Engineer: The target is a DUF6514 family protein from an uncultured Oscillibacter species, possibly a single domain of it. The site spans helices, strands and loops, and the binder is an antibody Fv.

Target sequence: MRRCLMGTARCKAQTVCYYLLVEELESGTEAYGVSVECGGEREARRRLTVSGRSVLGLIRRLIQGGVTPVALGDVVEDWLLR

Starting design: VH: QVQLVESGPALVKPTQTLTLTCSFSGFSLSTLGMGDSWIRQPPGKALEWLALIFFIDSKFYSSSLKTRLTISKDTSKSQVVLTMTNMDPVDTATYYCARELFLENDDYTSFVLWGRGTLVTVSS VL: QPVLTQPPSASGTPGQRVTISCSGSSSNIGRLEVSWYQQVPGTAPKLLIYGKGSRPSGVPDRFSGSKSATSASLAISGLQSEDEADYYCAAQGSKDSDEIVFGGGTKLTVL

The predicted pose of the binder on its target:
């Protein structure tokens, strides 16, 4: 599994880091996820989509919204239903 | 000043393999949140997306053409290359390279920069 | 395969408002953003509208975009002779595909 830092945001005195997660499935297809880290807190959602365009759209919205680790699950659930 | 320039024009015979090169200037192919595509347009017809390569080297292909297409990049030469096998007269078209700027745009489906296009003719 | 359907032609006179439709499905247009491209004959396409109706720098505000659950629309107000061109809509085929689908194109004639 590969991890790529895509951007940051500020949360008070701390930096929130946003990562693209890349995994190769058994089929050879890549699946994409996201990770958010702030201080010692981190949350991840793996294998959300096989679309690079779609996961980059999610990451942009995470960065623009300054989404924190604790909020990641709710944002991803809303993103999946849209 | 960012530019994309396709190689060619080209004349190929049926069954031959087409190789097109898109040369980039003014930026790095590894820039975060970038993707580069090939799109074609037969004379007088609509645009058709062919392939995408991401900044992280992930590759995607049109489902109808995937067995004939290969996309790659050479970051040191600032080039993106498309190879299309088994060319046929119906593949005669203008071929474009184009760039998407995902993290710098509001939308991930916008081709913000296009090359001039290059005519590929497949003889009968 | 998802299909984006556009009328093959449209026309208007200078000063009029013209709309060009792009019909798809709830899985692409309703869930994903639609972009619009202008192509003057003999030239490469040029981005007109992206995202939620944003315009790149240099595109006049008389161009606007909107969408509903299954269709999108490009509107051109104050039609000018230089607007005579082909217009294409595009969208990602689905949330789980990187395939881009273009509409068939609309040839706009300014009378």
């Amino acid at each position: 599994m590969r991890r790529c830092l895509m951007g940051t945001a500020r949360c008070k005195a701390q930096t929130v880091c946003y990562y693209l997660l890349v995994e190769e499935l058994e089929s050879g297809t890549e699946a994409y996820g996201v990770s958010v880290e702030c201080g010692g807190e981190r949350e991840a959602r793996r294998r959300l989509t096989v679309s690079g365009r779609s996961v980059l759209g999610l990451i942009r919205r995470l960065i623009q919204g300054g989404v924190t680790p604790v909020a990641l699950g709710d944002v991803v659930e809303d993103w999946l239903l849209r | 000043q960012v530019q994309l320039v396709e190689s060619g024009p080209a004349l190929v015979k049926p069954t031959q393999t087409l190789t097109l090169t898109c040369s980039f200037s003014g930026f790095s192919l590894s820039t975060l949140g970038m993707g580069d595509s090939w799109i074609r347009q037969p004379p007088g017809k609509a645009l058709e997306w062919l392939a995408l390569i991401f900044f992280i080297d992930s590759k995607f292909y049109s489902s109808s053409l995937k067995t004939r297409l290969t996309i790659s990049k050479d970051t040191s030469k600032s080039q993106v290359v498309l190879t299309m096998t088994n060319m046929d007269p119906v593949d005669t078209a203008t071929y474009y390279c184009a760039r998407e700027l995902f993290l710098e745009n509001d939308d991930y489906t916008s081709f913000v920069l296009w090359g001039r296009g290059t005519l590929v003719t497949v003889s009968s | 395969q998802p299909v984006l359907t556009q009328p093959p032609s449209a026309s208007g006179t200078p000063g009029q408002r013209v709309t060009i439709s792009c019909s798809g499905s709830s899985s692409n247009i309703g869930r994903l953003e639609v972009s619009w491209y202008q192509q003057v004959p003999g030239t490469a396409p040029k981005l007109l509208i992206y995202g939620k109706g944003s315009r790149p720098s240099g595109v006049p505000d008389r161009f606007s975009g909107s969408k509903s659950a299954t269709s999108a629309s490009l509107a051109i107000s104050g039609l000018q002779s230089e607007d005579e061109a082909d217009y294409y809509c595009a969208a990602q085929g689905s949330k789980d595909s990187d395939e881009i689908v273009f509409g068939g194109g609309t040839k706009l004639t300014v009378l």

Analyst: Whatever we say about binding rests on computed structures and rankings, with no experimental measurements behind it. Numbering runs sequentially along each chain, without an antibody scheme. HC and LC mark the binder's heavy and light chains, and unprefixed residues are the target's. The site includes the helix bearing R53 and R60, the preceding loop, strand residues such as M6 and Y32, and the tail ending in R82.

Engineer: Call the best design so far the parent. What happens with HC L to Y at position 52 and HC I to S at position 56?

Analyst: HC L52 grazes R53, while HC I56 brushes R2, L20, V22 and Y32. The variant ranks far worse. The tyrosine packs against R53, but HC S58 loses its hydrogen bond to Y32. Added bulk or lost hydrophobicity may unsettle this loop.

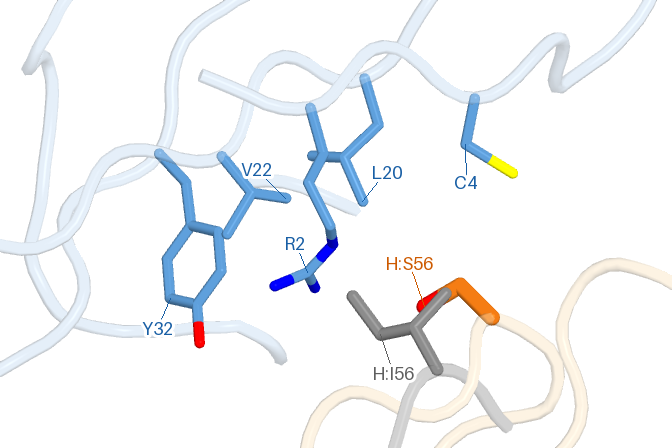
HC I to S at position 56 is shown near R2, C4, L20 and Y32, with the old side chain gray, the new orange and target residues blue. Each close-up shows one of several predicted models, with close polar atoms joined by dashes; only those that persist from model to model count as bonds in the text.

Engineer: How about HC I to V at position 56, HC F to I at position 102 and LC I to D at position 100?

Analyst: HC I56 has only those light contacts. HC F102 lies against R53 and L56 and bonds to R60 through its backbone, and LC I100 rests on R53. These mutations are expected to hurt badly. The aspartate gains a salt bridge to R53, yet HC L103 leaves M6 and R60. The new charge pair may not repay the disturbed packing.

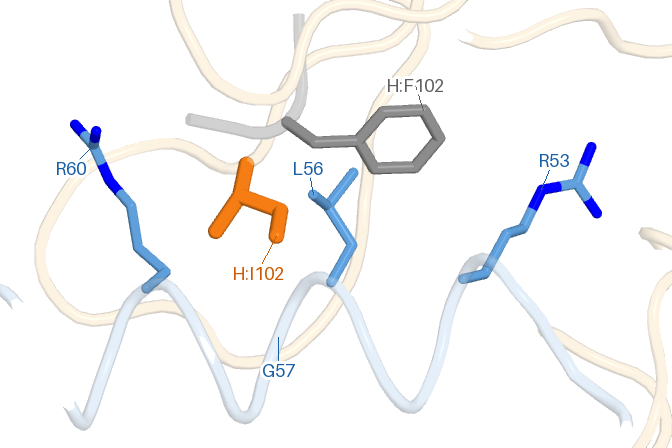
HC F to I at position 102 appears beside R53, L56 and R60.

Engineer: And HC E to Q at position 100 with LC D to S at position 98?

Analyst: HC E100 forms a salt bridge with R53, and LC D98 hydrogen-bonds to S51 and the backbone of G52 and R53. The pair is predicted to be very harmful. No reliable binding arrangement emerges, suggesting that one or both acids anchor the complex.

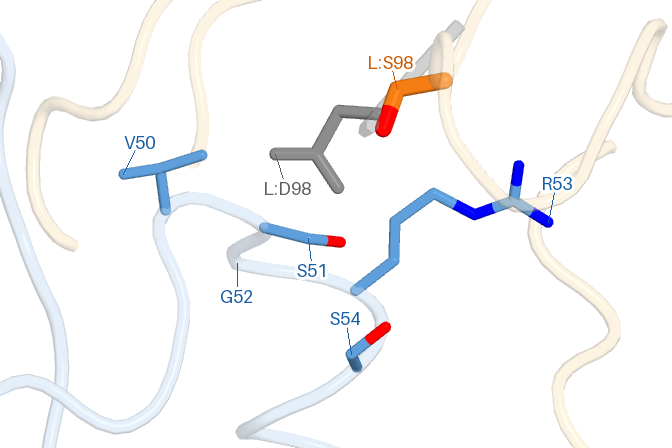
LC D to S at position 98 is drawn with S51, G52 and R53.

Engineer: What about HC F to K at position 54 and HC F to N at position 60?

Analyst: HC F54 covers G52, R53 and L56, and HC F60 leans on Y32. This ranks far worse, and the binder's placement becomes uncertain. Losing both hydrophobic rings while putting a positive charge near R53 is a plausible cause.

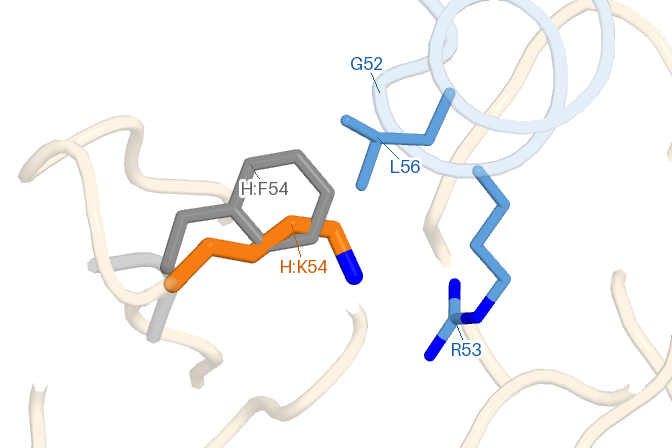
G52, R53 and L56 accompany HC F to K at position 54.

Engineer: Consider HC D to L at position 106 with LC S to Y at position 97.

Analyst: The backbone of HC D106 bonds to R60, while LC S97 just reaches S51. The combination is expected to hurt. Both replacements make only glancing contact, and HC L103 and HC N105 lose interactions with R60. The larger side chains seem to offer little in return.

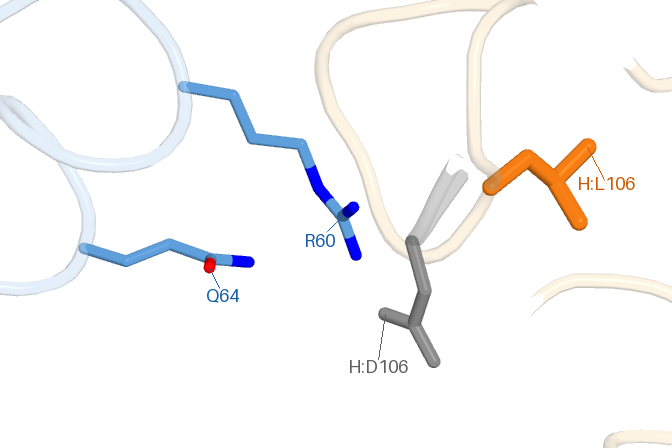
HC D to L at position 106 is shown with R60 and Q64.

Engineer: What of HC L to Y at position 32 and LC R to Y at position 31?

Analyst: HC L32 touches M6, and LC R31 lies against R82 and bonds to its backbone. The variant ranks worse. The tyrosines hydrogen-bond to the M6 backbone and S54 respectively, but HC F55 leaves L56 and LC D96 loses T49. Fitting the rings probably costs existing contacts.

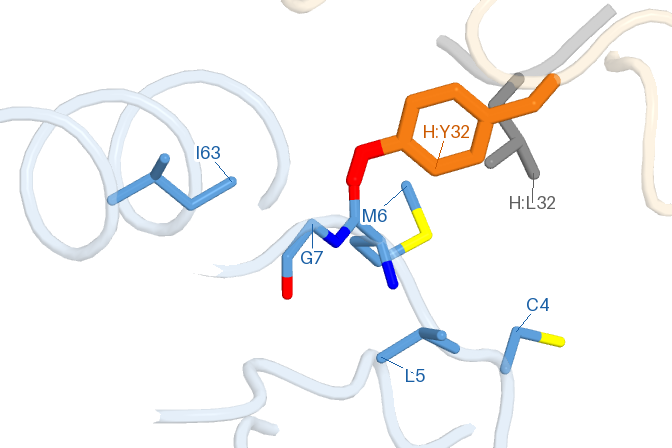
HC L to Y at position 32 appears near L5, M6 and I63.

Engineer: Take three HC mutations: F to D at position 54, L to V at position 103 and Y to T at position 108.

Analyst: HC F54 covers the start of the helix, HC L103 meets M6 and R60, and HC Y108 sits on G57. The set is predicted to be very harmful. The aspartate and threonine find no lasting contact, and the valine only skims G57 and R60. Lost hydrophobic coverage is the likely problem.

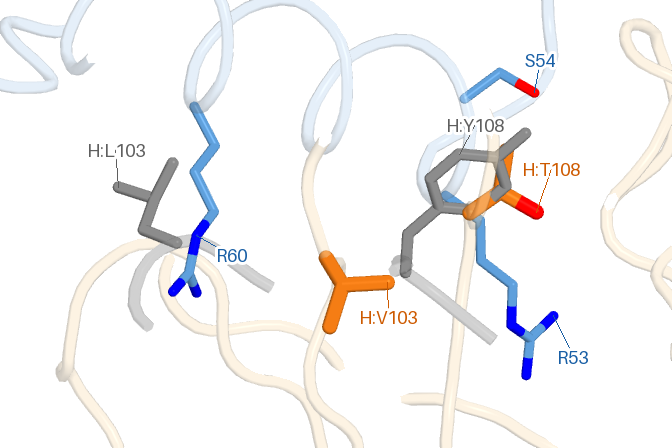
An overlay shows HC L to V at position 103 and HC Y to T at position 108 with R53, S54 and R60.

Engineer: What about HC Y to L at position 108, LC R to V at position 31 and LC K to W at position 52?

Analyst: HC Y108 contacts G57, LC R31 holds R82, and LC K52 has no regular partner. These are predicted to be harmless, with no real gain, so the parent stays. The leucine packs against G57 and R60, the valine grazes R82, and the tryptophan stays unengaged. The LC R31 hydrogen bond looks dispensable.

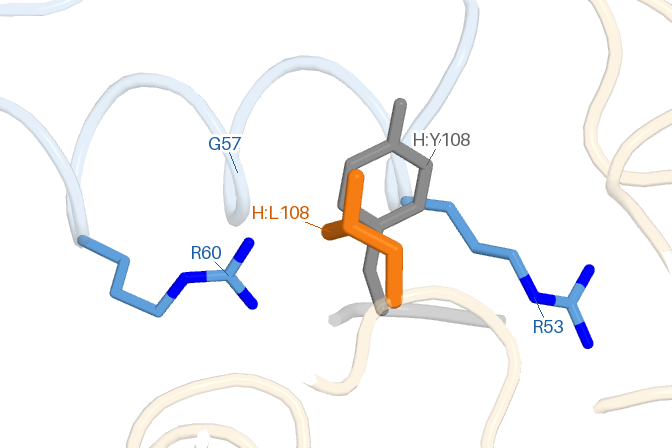
HC Y to L at position 108 is drawn beside R53, G57 and R60.

Engineer: And HC S to E at position 58, HC Y to F at position 108 and LC S to M at position 97?

Analyst: HC S58 hydrogen-bonds to E30 and Y32, HC Y108 meets G57, and LC S97 brushes S51. This variant ranks far worse. The binder shifts, and the glutamate pairs with R2 but sits close to E30. Repulsion between the acids may contribute, along with losing the serine's bonds.

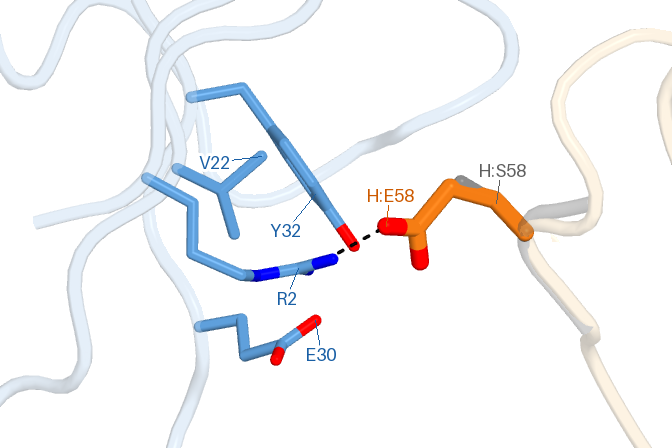
An overlay places HC S to E at position 58 among R2, E30 and Y32.

Engineer: How does HC N to D at position 105 fare with LC K to H at position 95?

Analyst: HC N105 bonds through its backbone to R60, and LC K95 engages S54 and W79. The variant ranks about level and is not kept. The histidine retains the backbone bond to S54 and trades W79 for R82, while HC L103 takes over bonding to R60. These exchanges appear to balance.

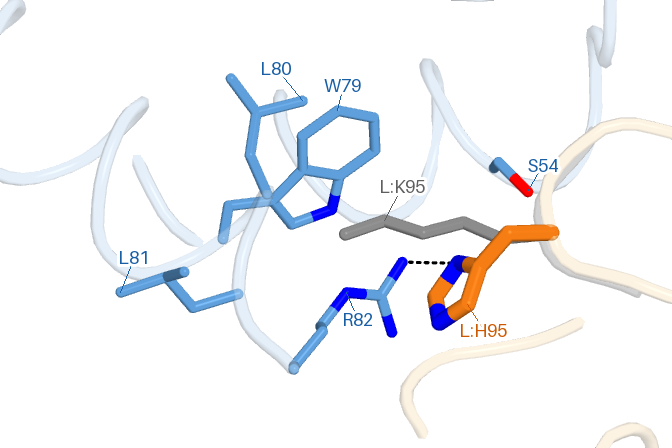
LC K to H at position 95 appears with S54, W79 and R82.

Engineer: Consider HC L to I at position 32, HC E to L at position 100 and LC R to E at position 31.

Analyst: The original residues contact M6, R53 and R82 respectively. Replacing them is expected to hurt greatly. The isoleucine still touches M6, but the other two disengage. Since the R82 bond could be spared earlier, the missing R53 salt bridge is the stronger suspect.

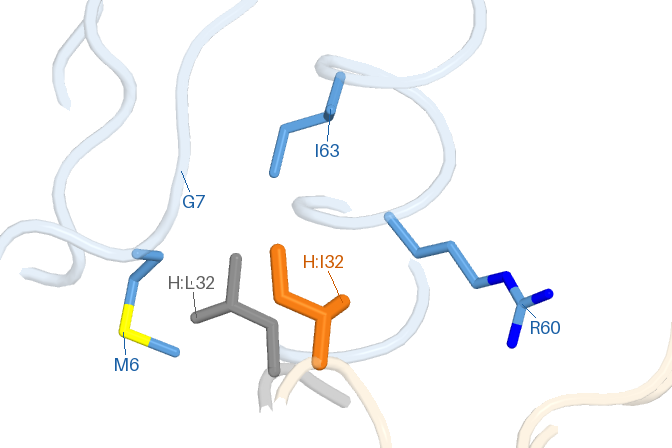
An overlay shows HC L to I at position 32 near M6, G7 and I63.

Engineer: What about HC L to G at position 52, HC E to R at position 100 and LC D to S at position 98?

Analyst: All three meet R53: HC L52 faintly, HC E100 by a salt bridge and LC D98 through packing and hydrogen bonds. The result ranks far worse, with no dependable model of the complex. An arginine facing R53 probably turns attraction into repulsion, though the other mutations may share responsibility.

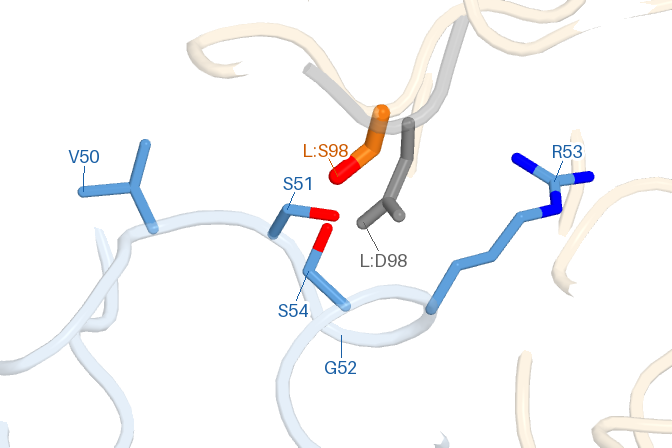
LC D to S at position 98 is laid onto the parent's pose beside S51, G52 and R53.

Engineer: And HC Y to A at position 108, HC T to L at position 109 and LC V to I at position 34?

Analyst: HC Y108 rests on G57, and the other two have no consistent target contact. Together these are predicted to be helpful, and the variant becomes the parent. HC L109 now packs against R53, while the alanine and isoleucine make no lasting contact. Extra nonpolar cover for the arginine may explain the gain, but no mutation is tested alone.

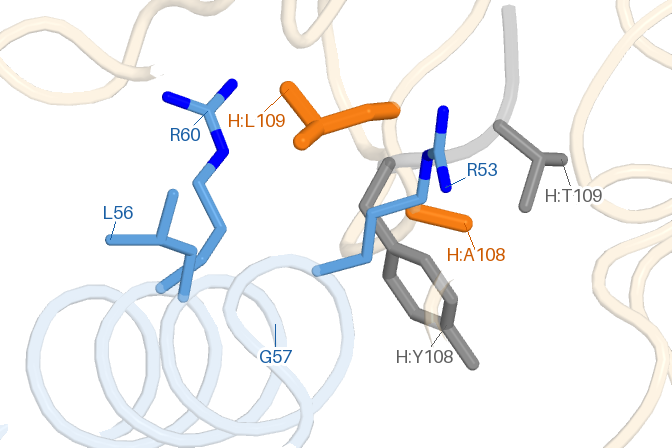
HC Y to A at position 108 and HC T to L at position 109 appear with R53, G57 and R60.

Engineer: On that parent, what of HC D to A at position 106 and HC D to E at position 107?

Analyst: HC D106 has its backbone bond to R60, while HC D107 touches G57 and R60 and forms a salt bridge with R61. The pair is predicted to be harmless but no improvement, so it is dropped. Both the bond and the bridge survive, presumably because alanine offers the same backbone and glutamate the same charge.

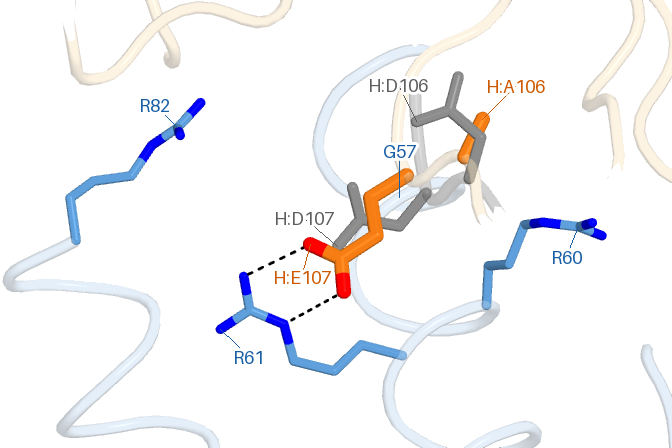
HC D to A at position 106 and HC D to E at position 107 are drawn with G57, R60 and R61.

Engineer: How about LC Q to L at position 92 and LC D to Y at position 96?

Analyst: LC Q92 hydrogen-bonds to S51 and S54 and lies against R53, and LC D96 bonds to T49. These mutations are expected to hurt severely. The leucine still meets R53, but those hydrogen bonds vanish and the tyrosine only skims the surface. This hydroxyl-rich patch seems to need well-placed polar partners.

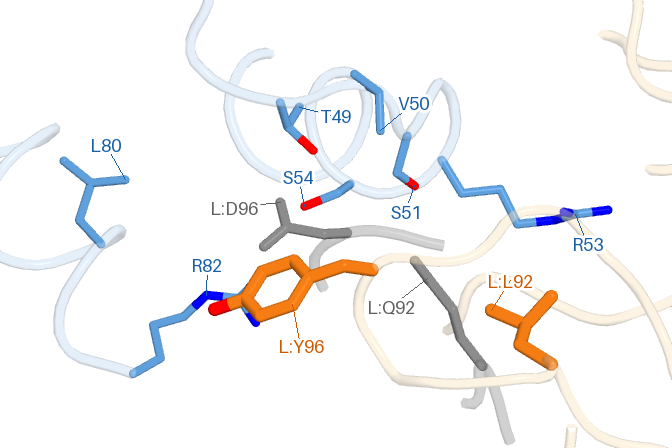
LC Q to L at position 92 and LC D to Y at position 96 appear with T49, S51, R53 and S54.

Engineer: Take HC D to Q at position 107 with LC S to Q at position 97.

Analyst: HC D107 contacts G57, R60 and R61, whereas LC S97 grazes S51. This ranks worse than the parent. HC Q107 disengages and LC Q97 adds nothing. Since glutamate is tolerated at HC position 107, the lost charge may matter.

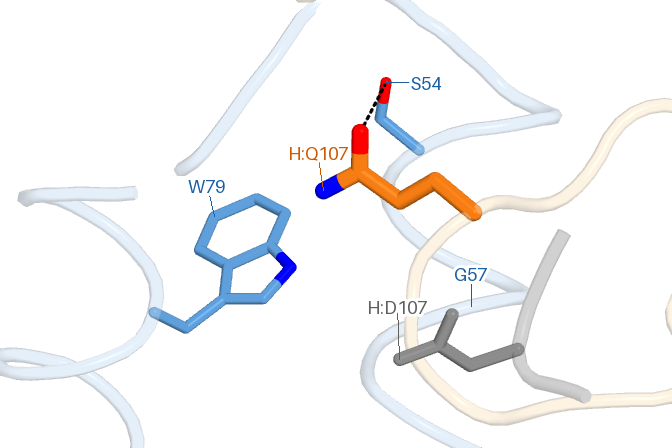
An overlay shows HC D to Q at position 107 with S54, G57 and W79.

Engineer: What about LC Q to S at position 92 and LC K to I at position 95?

Analyst: LC Q92 engages S51, R53 and S54, and in this parent LC K95 bonds to T49, S54, W79 and R82. The combination is predicted to be harmful. The serine loses contact, probably being too short. The isoleucine keeps the backbone bond to S54 and touches R82, but its side chain cannot hydrogen-bond to the tail.

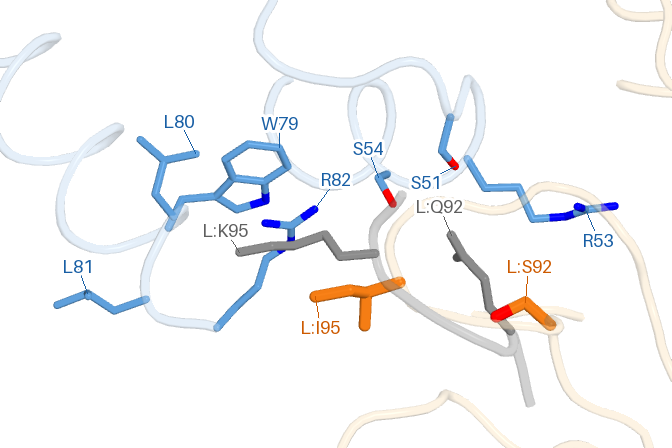
LC Q to S at position 92 and LC K to I at position 95 are shown with S51, S54, W79 and R82.

Engineer: And HC F to L at position 54 with HC F to L at position 102?

Analyst: HC F54 covers G52, R53 and L56, while HC F102 now lies on L56, G57 and R60. The variant ranks better and replaces the parent. HC L54 touches G52, and HC L102 packs against R53 and L56 with a backbone bond to R60. HC L103 regains M6 and R60, and HC N105 its R60 bond, although HC L109 leaves R53. Smaller, still hydrophobic side chains may let the loops settle more snugly.

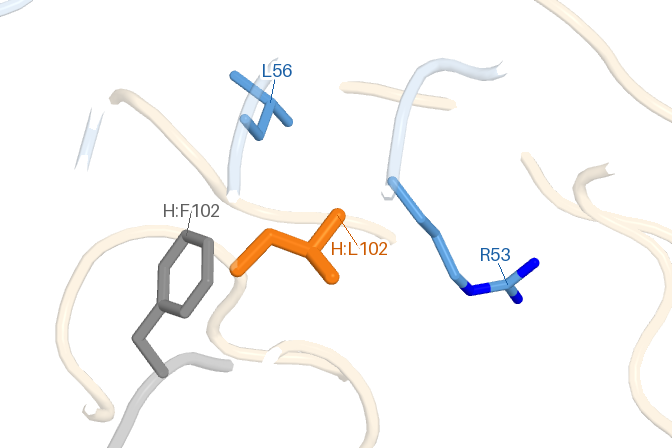
An overlay shows HC F to L at position 102 beside R53 and L56.

Engineer: Which design comes out best overall?

Analyst: That one, which also ranks better than the start and has a confidently predicted interface. It carries HC L54, HC L102, HC A108, HC L109 and LC I34.

Final design: VH: QVQLVESGPALVKPTQTLTLTCSFSGFSLSTLGMGDSWIRQPPGKALEWLALILFIDSKFYSSSLKTRLTISKDTSKSQVVLTMTNMDPVDTATYYCARELLLENDDALSFVLWGRGTLVTVSS VL: QPVLTQPPSASGTPGQRVTISCSGSSSNIGRLEISWYQQVPGTAPKLLIYGKGSRPSGVPDRFSGSKSATSASLAISGLQSEDEADYYCAAQGSKDSDEIVFGGGTKLTVL

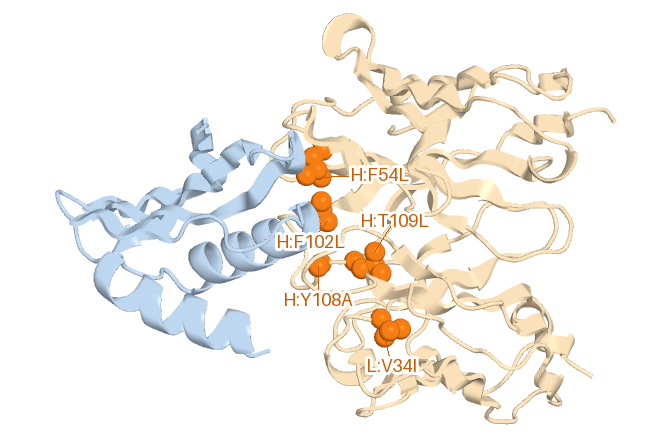
The whole final complex has the target pale blue, the binder pale orange and side chains differing from the start as orange spheres.

Engineer: So what does this target want from a binder?

Analyst: The predictions favor surrounding R53 with acids at HC position 100 and LC position 98, both salt-bridged to it in the final model, and with nonpolar side chains such as HC L52 and LC I100. They favor leucines at HC positions 54, 102 and 103 along the helix, with backbone bonds to R60. Polar LC Q92, LC D96 and LC D98 suit the T49, S51 and S54 patch, while small, neutral HC S58 suits E30 and Y32.

Because the mutations come in groups, individual roles remain inferences. Still, the predictions argue against removing the acids around R53, charging HC position 54, placing an acid beside E30, enlarging LC S97 or giving up the hydrogen bonds of LC Q92.